# Mutations in an antibody Fv against a MarR family regulator

The target was a MarR family transcriptional regulator from Martelella, possibly just one domain of it.

Target sequence: MSAAAVTLFDKPAVAAPRSALTAAQREALRHVHTYRRHRNTLTGGWYLGPKFFKRATIAALVREGLVRREKNTIAGKDYRLELTMAGIMALEKLEKPDAR

Starting Fv, numbered sequentially along each chain: VH: DVQLQESGPSLVKPSQTLSLTCSVTGDSVSNDLWSWIRKFPGNRLEYMGYVGSGGLHGYNPSLKSRISITRDTSKNQYYLDLNSVTTEDTATYYCANITLTYWGQGTLVTVSA VL: DIVLTQSPATLSVTPGNSVSLSCRASQSVNNRLHWYQQKSHESPRLLIKFASTRYSGIPSRFSGSGSGTDFTLSINSVETEDFGMYFCQQADKSIGTFGGGTKLEIK

Computed backbone of the complex, before any changes:
């Protein structure tokens, strides 16, 4: 078993999101936070504001614990996306200037 | 060895804006996300919101448009502004990092005519 | 929003005895449930993170368990310095919420 359990904050997607997430995943993470209008499509992809993201991109963020689905009646959908606290921590790292 | 220190008025009149400062030492305010929390009489805690890089922020919906949390990296400080206060905003206000592992000592703010 | 209900509101205990404090969430928070202690005139202190992981420097008599919606903080052999308030906090959402607290007091 694990004597030193790895918490979500220690996972690469939170600790080092620039390298652990794809470009599409990083952009989706930003869009979840930036835009209030989210629309889930019939195939499971999402419009987050003006941009479409594939289902697999969003599913990866959910699987990594960065994004959660939340019930929401805005824009005629029962669900929207929001960042978890881990997602906000990851986004903060993406918003910092690169270290040299 | 991160230390946080709240400062600001201890008494504010209803309808005014409550403005508090958190001074951070032992780390740069640019290195983390920073939070405000308050504890009401009766021991109820309320997470108010956070601020980070590039304007990144989030606020408790119960505070809606009354709250603003900002930062100044050159002074290594971040701030709480709470508009249009009432006596129900009387509380001890804490600053803390996002994971709530480092806390200031808290400052009591009384809202009273 | 996610409501955390802590019980009991007050728990009286003789030092040396063991106690369990309950926190129930209105919807699943996975394991993103943290426990804090706050003694009189002090700031909150993190005890347990992610339901069951003790924070650095926390005595082993404190332990946490549970996942999803039902969580327990256990204190084995309560010491006199343990009296005070205990809060659970969910951090699954970016705007976390706190439970109403349990006051642990001397019997």
């Amino acid at each position: 078993m694990s004597a030193a359990a790895v918490t979500l904050f220690d996972k690469p997607a939170v600790a080092a999101p620039r390298s652990a997430l794809t470009a599409a995943q990083r952009e989706a993470l930003r869009h979840v936070h930036t835009y209030r209008r989210h629309r889930n499509t019939l195939t499971g992809g999402w419009y987050l504001g003006p941009k479409f993201f594939k289902r697999a991109t969003i599913a990866a963020l959910v699987r990594e614990g960065l994004v959660r689905r939340e019930k929401n009646t805005i824009a005629g959908k029962d669900y929207r996306l929001e960042l978890t606290m881990a997602g906000i921590m990851a986004l903060e790292k993406l918003e910092k200037p690169d270290a040299r | 060895d991160v230390q946080l220190q709240e400062s600001g008025p201890s008494l504010v009149k209803p309808s005014q804006t409550l403005s508090l400062t958190c001074s951070v030492t032992g780390d740069s305010v640019s290195n983390d996300l920073w939070s405000w929390i308050r504890k009401f009489p009766g021991n109820r805690l309320e997470y108010m919101g956070y601020v980070g890089s590039g304007g990144l922020h989030g606020y408790n919906p119960s505070l809606k448009s009354r709250i603003s949390i900002t930062r100044d990296t050159s002074k290594n400080q971040y701030y709480l502004d709470l508009n249009s206060v009432t006596t129900e905003d009387t509380a001890t206000y804490y600053c803390a990092n996002i994971t709530l592992t480092y806390w200031g000592q808290g400052t009591l703010v009384t809202v009273s005519a | 929003d996610i409501v955390l209900t802590q019980s009991p509101a007050t728990l009286s205990v003789t030092p040396g005895n063991s106690v369990s404090l309950s926190c129930r969430a209105s919807q699943s928070v996975n394991n993103r449930l943290h426990w804090y202690q706050q003694k009189s005139h002090e700031s909150p202190r993190l005890l347990i993170k992610f339901a069951s992981t003790r924070y650095s420097g926390i005595p082993s008599r404190f332990s946490g368990s549970g996942s999803g919606t039902d969580f327990t903080l256990s204190i084995n052999s309560v010491e006199t310095e343990d009296f005070g308030m205990y809060f659970c906090q969910q951090a699954d959402k970016s705007i976390g919420t706190f439970g109403g607290g349990t006051k642990l007091e001397i019997k």

All structures and binding changes described here are computational predictions, not experimental observations.

## Light-chain A91Q

Light-chain A91Q left predicted binding essentially unchanged, and the starting design remained the template, the best design so far on which each variant was built. The alanine in CDR-L3 rested against M85 in a target helix, and glutamine kept that contact. Nearby, light-chain K93 lost its salt bridge to target E82. The position evidently had room for a longer side chain, but the amide found no new partner.

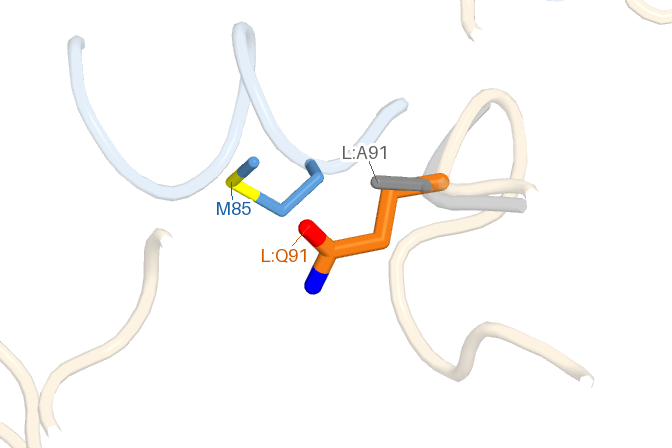
Light-chain A91Q beside target M85, with the old side chain in gray, the new one in orange and target residues in blue. Throughout, dashed lines are the polar contacts of just the one model drawn; a bond that most other predictions lack is treated as absent in the text.

## Heavy-chain G52P

Heavy-chain G52P was strongly disfavored by the calculation and was dropped. The glycine in CDR-H2 had only grazed target E92. With proline there, the complex could not be modelled reliably, so its contacts are unknown. Glycine takes up little space and permits backbone angles that proline cannot adopt, and either property may have mattered to this loop.

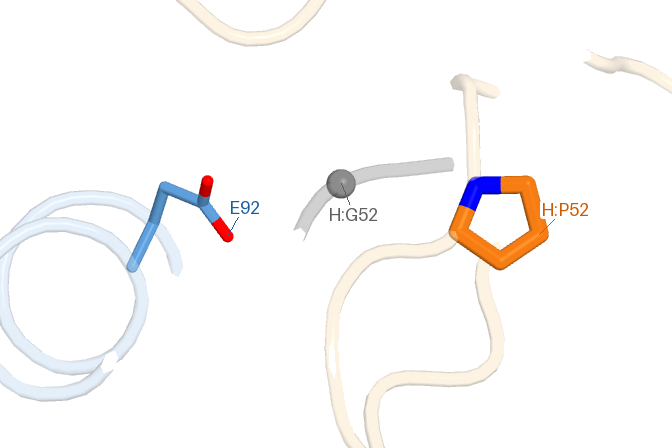
Heavy-chain G52P with target E92.

## Light-chain K93Y

With light-chain K93Y, predicted binding was weaker, so the template kept its lysine. That CDR-L3 residue had formed salt bridges with E70 and E82 on the target's strands, while also lying against the like-charged target R68. Tyrosine touched these same residues and hydrogen-bonded to R68, but it could not form salt bridges.

The surroundings shifted too. Light-chain S28 and S94 gained hydrogen bonds involving the backbone, to target R68 and L83 respectively, while light-chain D92 lost its backbone bond to target M85. The new interactions apparently did not make up for that bond and the lost charge pairing.

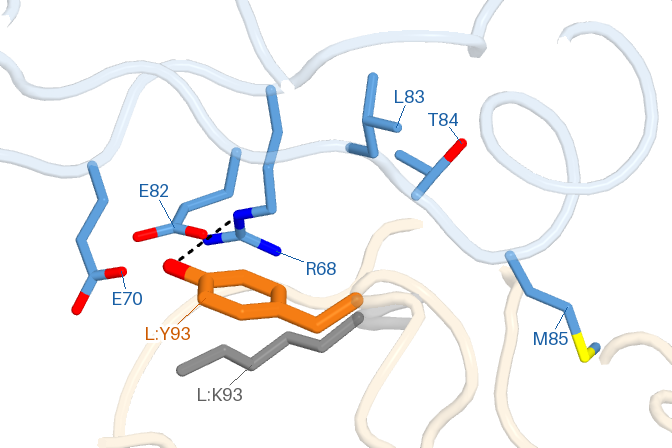
Light-chain K93Y among target R68, E70, E82, L83, T84 and M85.

## Heavy-chain G52K

The heavy-chain G52K variant was predicted to bind much worse and was discarded. Where glycine had hardly reached the target, lysine lay against target E92 and formed salt bridges with both E92 and E95. At the same time, heavy-chain L33 lost contact with target I88 and M89, and heavy-chain S53 no longer rested on target E95.

Together with the proline result, this suggested that the loop needed glycine's small size or backbone freedom. Attractive charge pairs can be a poor trade if accommodating them disturbs the hydrophobic contacts next door.

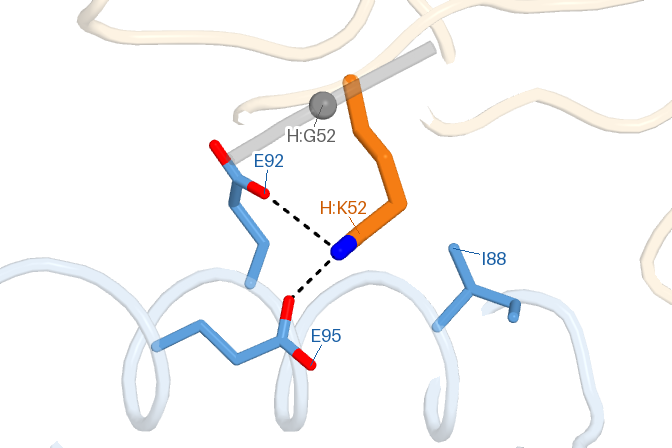
Heavy-chain G52K with target I88, E92 and E95.

## Heavy-chain L33N

The predicted effect of heavy-chain L33N was strongly negative, and the leucine stayed. This CDR-H1 residue sat against I88, M89 and E92 on one face of a target helix. No dependable binding geometry emerged for the variant. Asparagine is close to leucine in size but polar, and placing an amide against isoleucine and methionine would plausibly cost hydration without supplying hydrogen-bond partners in return.

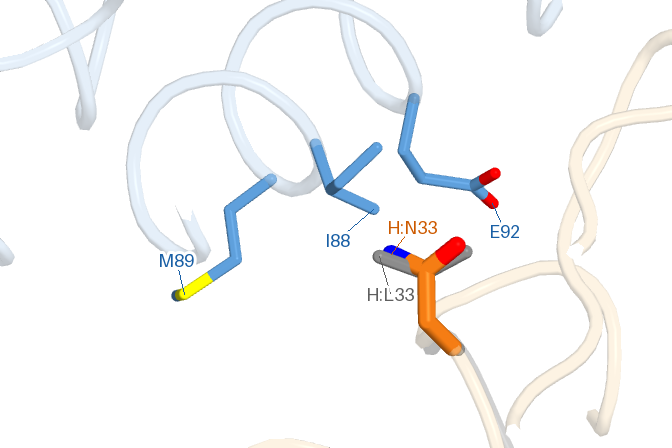
Heavy-chain L33N with target I88, M89 and E92.

## Heavy-chain S53T

Heavy-chain S53T made no appreciable difference to predicted binding, and serine was retained. In CDR-H2, the serine hydrogen-bonded to target E92 through both backbone and side chain, and touched target E95. Threonine reproduced all of this. Its hydroxyl could serve the glutamate in the same way, and the added methyl group seemed neither to help nor to obstruct.

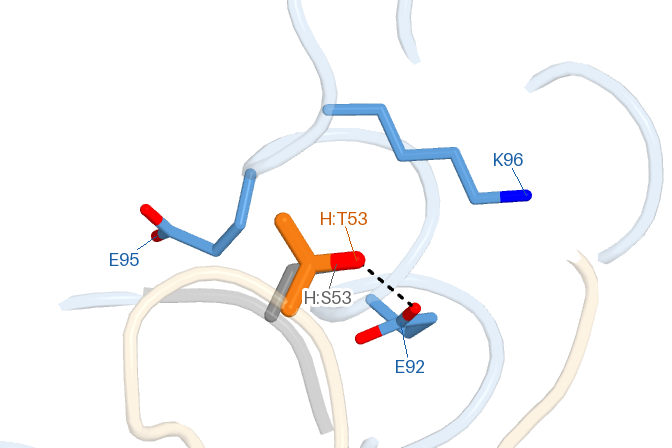
Heavy-chain S53T near target E92, E95 and K96.

## Light-chain N30Y

Light-chain N30Y was favored by the calculation, and this variant became the template. Neither the asparagine nor the tyrosine at this CDR-L1 position held a persistent contact with the target. The only change at the interface was that heavy-chain I98 lost contact with target M85, so the contacts did not explain the gain. An indirect effect on the loop's shape was possible but not demonstrated.

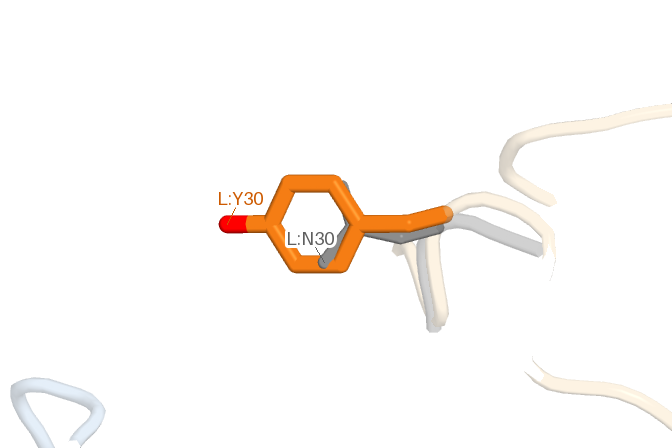
Light-chain N30Y, with no target residue close enough to be drawn.

## Heavy-chain L33F

Predicted binding was far weaker with heavy-chain L33F, which was not carried forward. The leucine's partners were target I88, M89 and E92, but the phenylalanine variant could not be placed on the target with confidence. Since asparagine had also been disfavored, the site seemed to select for shape as well as hydrophobicity. A broad, rigid ring may not have fitted the space that leucine filled against the helix.

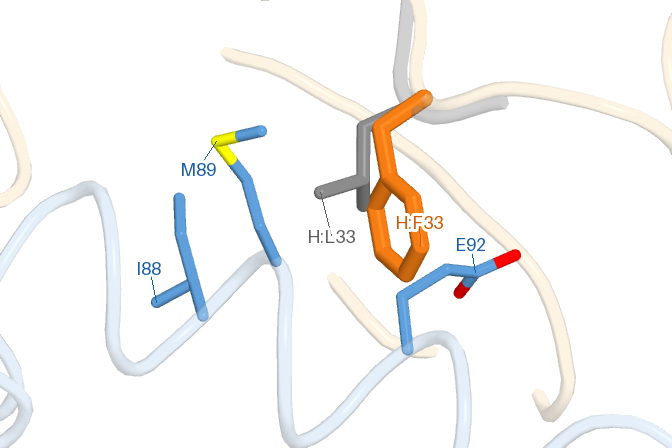
Heavy-chain L33F laid onto the earlier design's pose, with target I88, M89 and E92.

## Light-chain H34K

The calculation disfavored light-chain H34K, and the template was unchanged. The CDR-L1 histidine had just brushed target F9, whereas lysine made no lasting target contact. Heavy-chain I98 exchanged target M89 for M85, light-chain A91 lost M85, and heavy-chain H57 gained a backbone hydrogen bond to target H33.

These scattered changes suggested that the histidine helped to position neighboring residues. A flexible, charged side chain may have been a poor support so close to a hydrophobic part of the target.

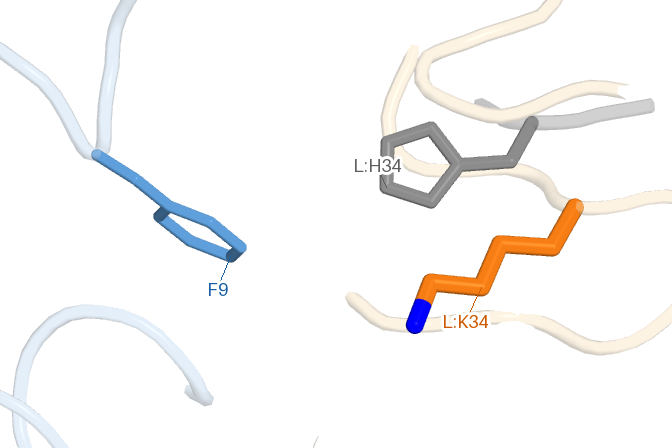
Light-chain H34K with target F9.

## Heavy-chain L33K

Heavy-chain L33K had a large negative predicted effect and was set aside. The model gave no trustworthy arrangement of the complex to compare with leucine's contacts at target I88, M89 and E92. Although lysine could in principle pair with E92, it would also bring a charge next to the nonpolar I88 and M89. Like the asparagine and phenylalanine results, this was consistent with a site suited to a compact aliphatic side chain.

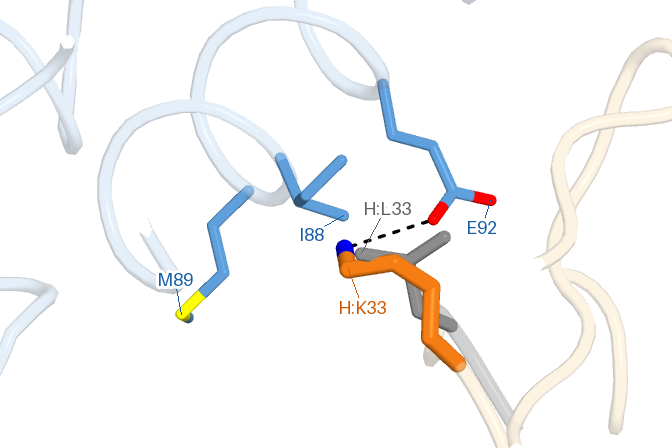
Heavy-chain L33K with target I88, M89 and E92.

## Light-chain D92L

The light-chain D92L variant was predicted to bind far worse, so aspartate was kept. This CDR-L3 residue had made a salt bridge to target R68 and a backbone-to-backbone hydrogen bond with target M85. Leucine preserved the backbone bond and lay against R68, but could not pair with its charge. Light-chain K93 also lost its direct contact with R68.

Because the backbone bond survived, the missing carboxylate was the likeliest cause. Nonpolar contact with the arginine appeared to be no substitute for a salt bridge at this position.

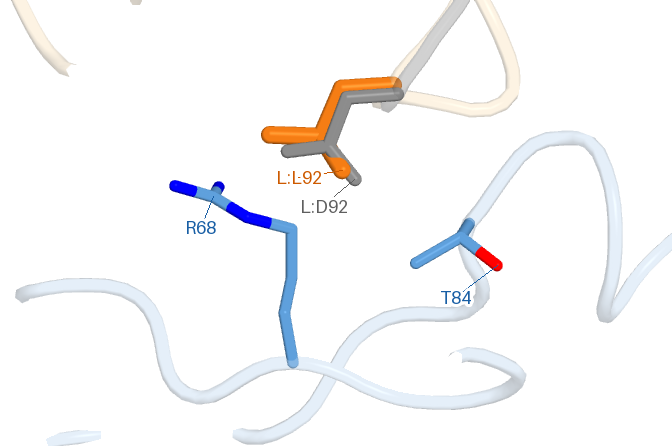
Light-chain D92L beside target R68 and T84.

## Light-chain S94P

Predicted binding was stronger with light-chain S94P, and the template now carried light-chain N30Y/S94P. The serine in CDR-L3 had touched target I88. Proline kept that contact and also reached target T84, in the loop just before the helix. Its ring offered more nonpolar surface and may have steadied CDR-L3 in a suitable shape.

The changes extended beyond the mutated residue. Heavy-chain N31 gained a hydrogen bond to target K96, and light-chain Y30 now rested against target R68, while light-chain K93 lost that contact. Light-chain R32 also came near the like-charged R68. The gain may therefore have reflected a small resettling of the whole interface.

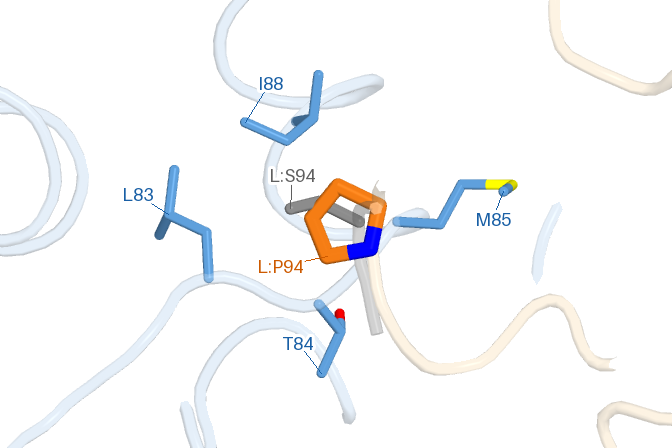
Light-chain S94P among target L83, T84, M85 and I88.

## Light-chain R32K

Light-chain R32K was heavily disfavored by the calculation and was not adopted. The CDR-L1 arginine lay against target L8 and near the positive charge of target R68, and lysine did the same. The differences appeared elsewhere: heavy-chain I98 and T99 both lost target M89, and light-chain F50 lost target T7, while heavy-chain H57 gained a backbone hydrogen bond to target H33.

Preserving the charge was thus not enough. Arginine's flat guanidinium group, with its particular reach and hydrogen-bonding pattern, may have helped to organize the surrounding loops.

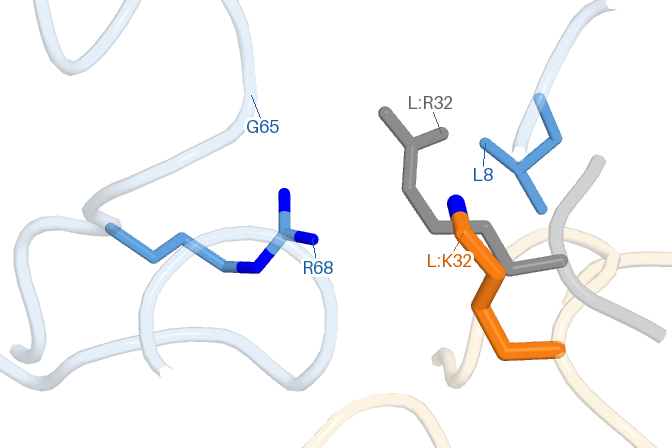
Light-chain R32K with target L8, G65 and R68.

## Light-chain R32Y

For light-chain R32Y, predicted binding was much weaker, and arginine remained in the template. Tyrosine kept the contact with target L8 and removed the positive charge near target R68. Light-chain P94 gained contact with target L83, while light-chain T53 lost target T7.

Relieving an apparent repulsion did not pay off. Both lysine and tyrosine cost the binder a contact with T7, hinting at a role specific to arginine, although the contacts did not fully account for such large losses.

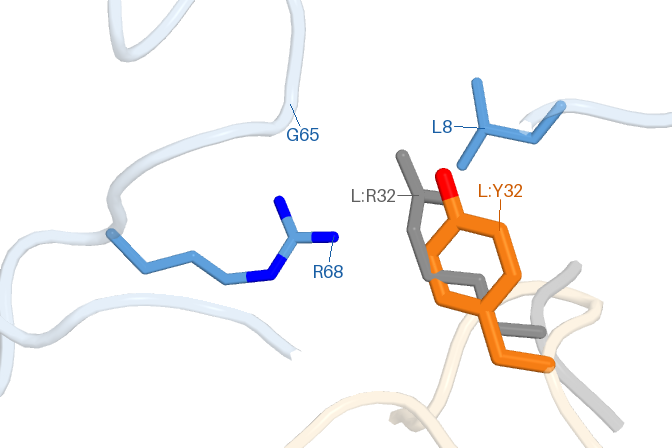
Light-chain R32Y with target L8, G65 and R68.

## Heavy-chain L33I

The predicted effect of heavy-chain L33I was neutral, and the template kept leucine. Isoleucine met the same target residues, I88, M89 and E92. Across the interface, light-chain Y30 and R32 both lost their proximity to target R68. Set beside asparagine, phenylalanine and lysine, this result suggested that the site needed an aliphatic side chain of about leucine's volume, with some latitude in where it branched.

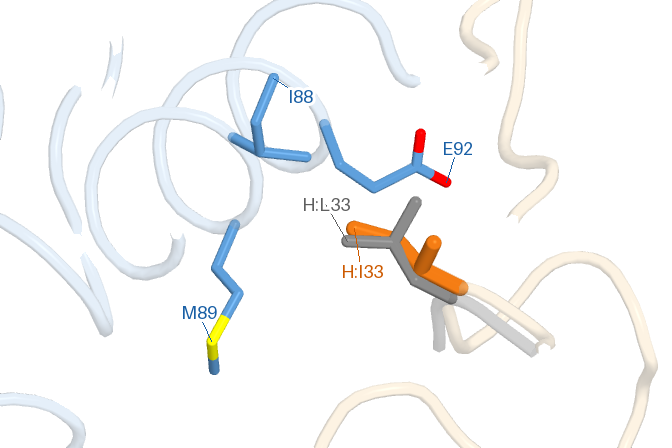
Heavy-chain L33I with target I88, M89 and E92.

## Heavy-chain L56M

The heavy-chain L56M variant was predicted to bind about as well as the template, which stayed as it was. In the template, this CDR-H2 leucine touched target H33, I88 and E92. Methionine kept E92 but exchanged H33 and I88 for target L91. A flexible nonpolar side chain could apparently find a comparable resting place on this helical surface.

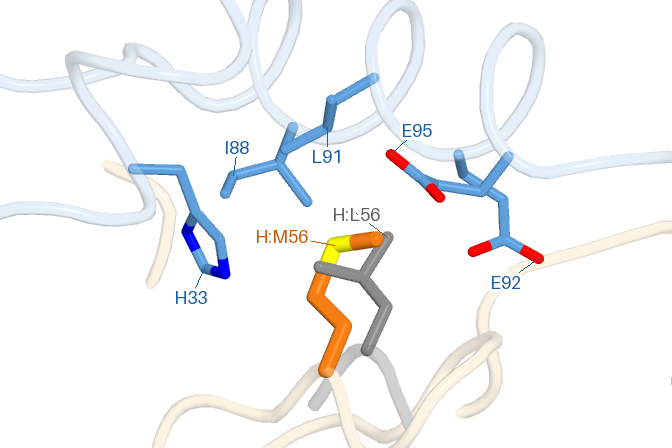
Heavy-chain L56M among target H33, I88, L91, E92 and E95.

## Light-chain Y30N

Light-chain Y30N, which restored the original asparagine while keeping P94, was strongly disfavored by the calculation, so tyrosine stayed. The ring had rested against target R68, whereas asparagine had no stable target contact. Light-chain K93 returned to the side of R68, light-chain R32 moved away from it, and light-chain P94 picked up target E82.

The reversion showed that tyrosine still contributed to predicted binding alongside the proline. An aromatic ring can interact favorably with an arginine, which may be part of the reason. It is unlikely to be the whole reason, since tyrosine was first favored without that contact, and the heavy-chain L33I variant lost it at no evident cost.

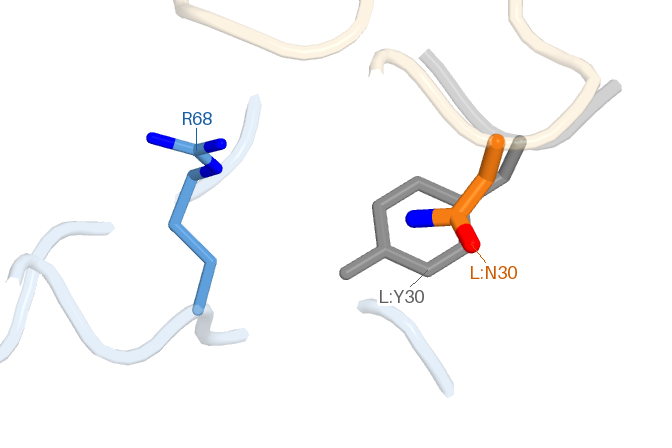
Light-chain Y30N with target R68.

## The final design

The best design carried light-chain N30Y/S94P and an unchanged heavy chain. It was predicted to bind far better than the starting Fv, and its interface was modelled with confidence.

Final sequence: VH: DVQLQESGPSLVKPSQTLSLTCSVTGDSVSNDLWSWIRKFPGNRLEYMGYVGSGGLHGYNPSLKSRISITRDTSKNQYYLDLNSVTTEDTATYYCANITLTYWGQGTLVTVSA VL: DIVLTQSPATLSVTPGNSVSLSCRASQSVYNRLHWYQQKSHESPRLLIKFASTRYSGIPSRFSGSGSGTDFTLSINSVETEDFGMYFCQQADKPIGTFGGGTKLEIK

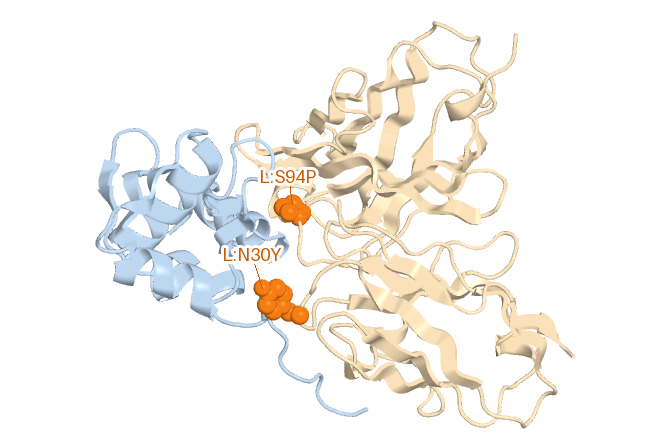
The whole final complex, with the target in pale blue, the binder in pale orange and the side chains that differ from the start as orange spheres.

## What this target wants from a binder

The predictions favored close nonpolar contact with the target helix bearing M85, I88 and M89. Heavy-chain position 33 needed leucine or isoleucine, and leucine or methionine served at heavy-chain 56. Proline was preferred to serine at light-chain 94, against target T84 and I88. Heavy-chain Y50, I98 and T99 also lined this helix, and light-chain F50 covered target T7, L8 and F9, but these positions were not varied.

Around this core, the calculation favored specific polar partners. Target E92 was served equally by serine or threonine at heavy-chain 53, and target R68 called for aspartate at light-chain 92, with tyrosine nearby at light-chain 30. Lysine was preferred to tyrosine at light-chain 93, although its salt bridges were not prominent in the final model. Heavy-chain G52 and light-chain R32 and H34 were best left alone, probably because they supported the contacts of their neighbors.

The changes to avoid, by these predictions, were polar, charged or aromatic residues at heavy-chain 33, a larger residue in place of heavy-chain G52, and loss of the negative charge at light-chain 92. New salt bridges or the removal of a like-charge pair did not improve predicted binding when the surrounding contacts suffered.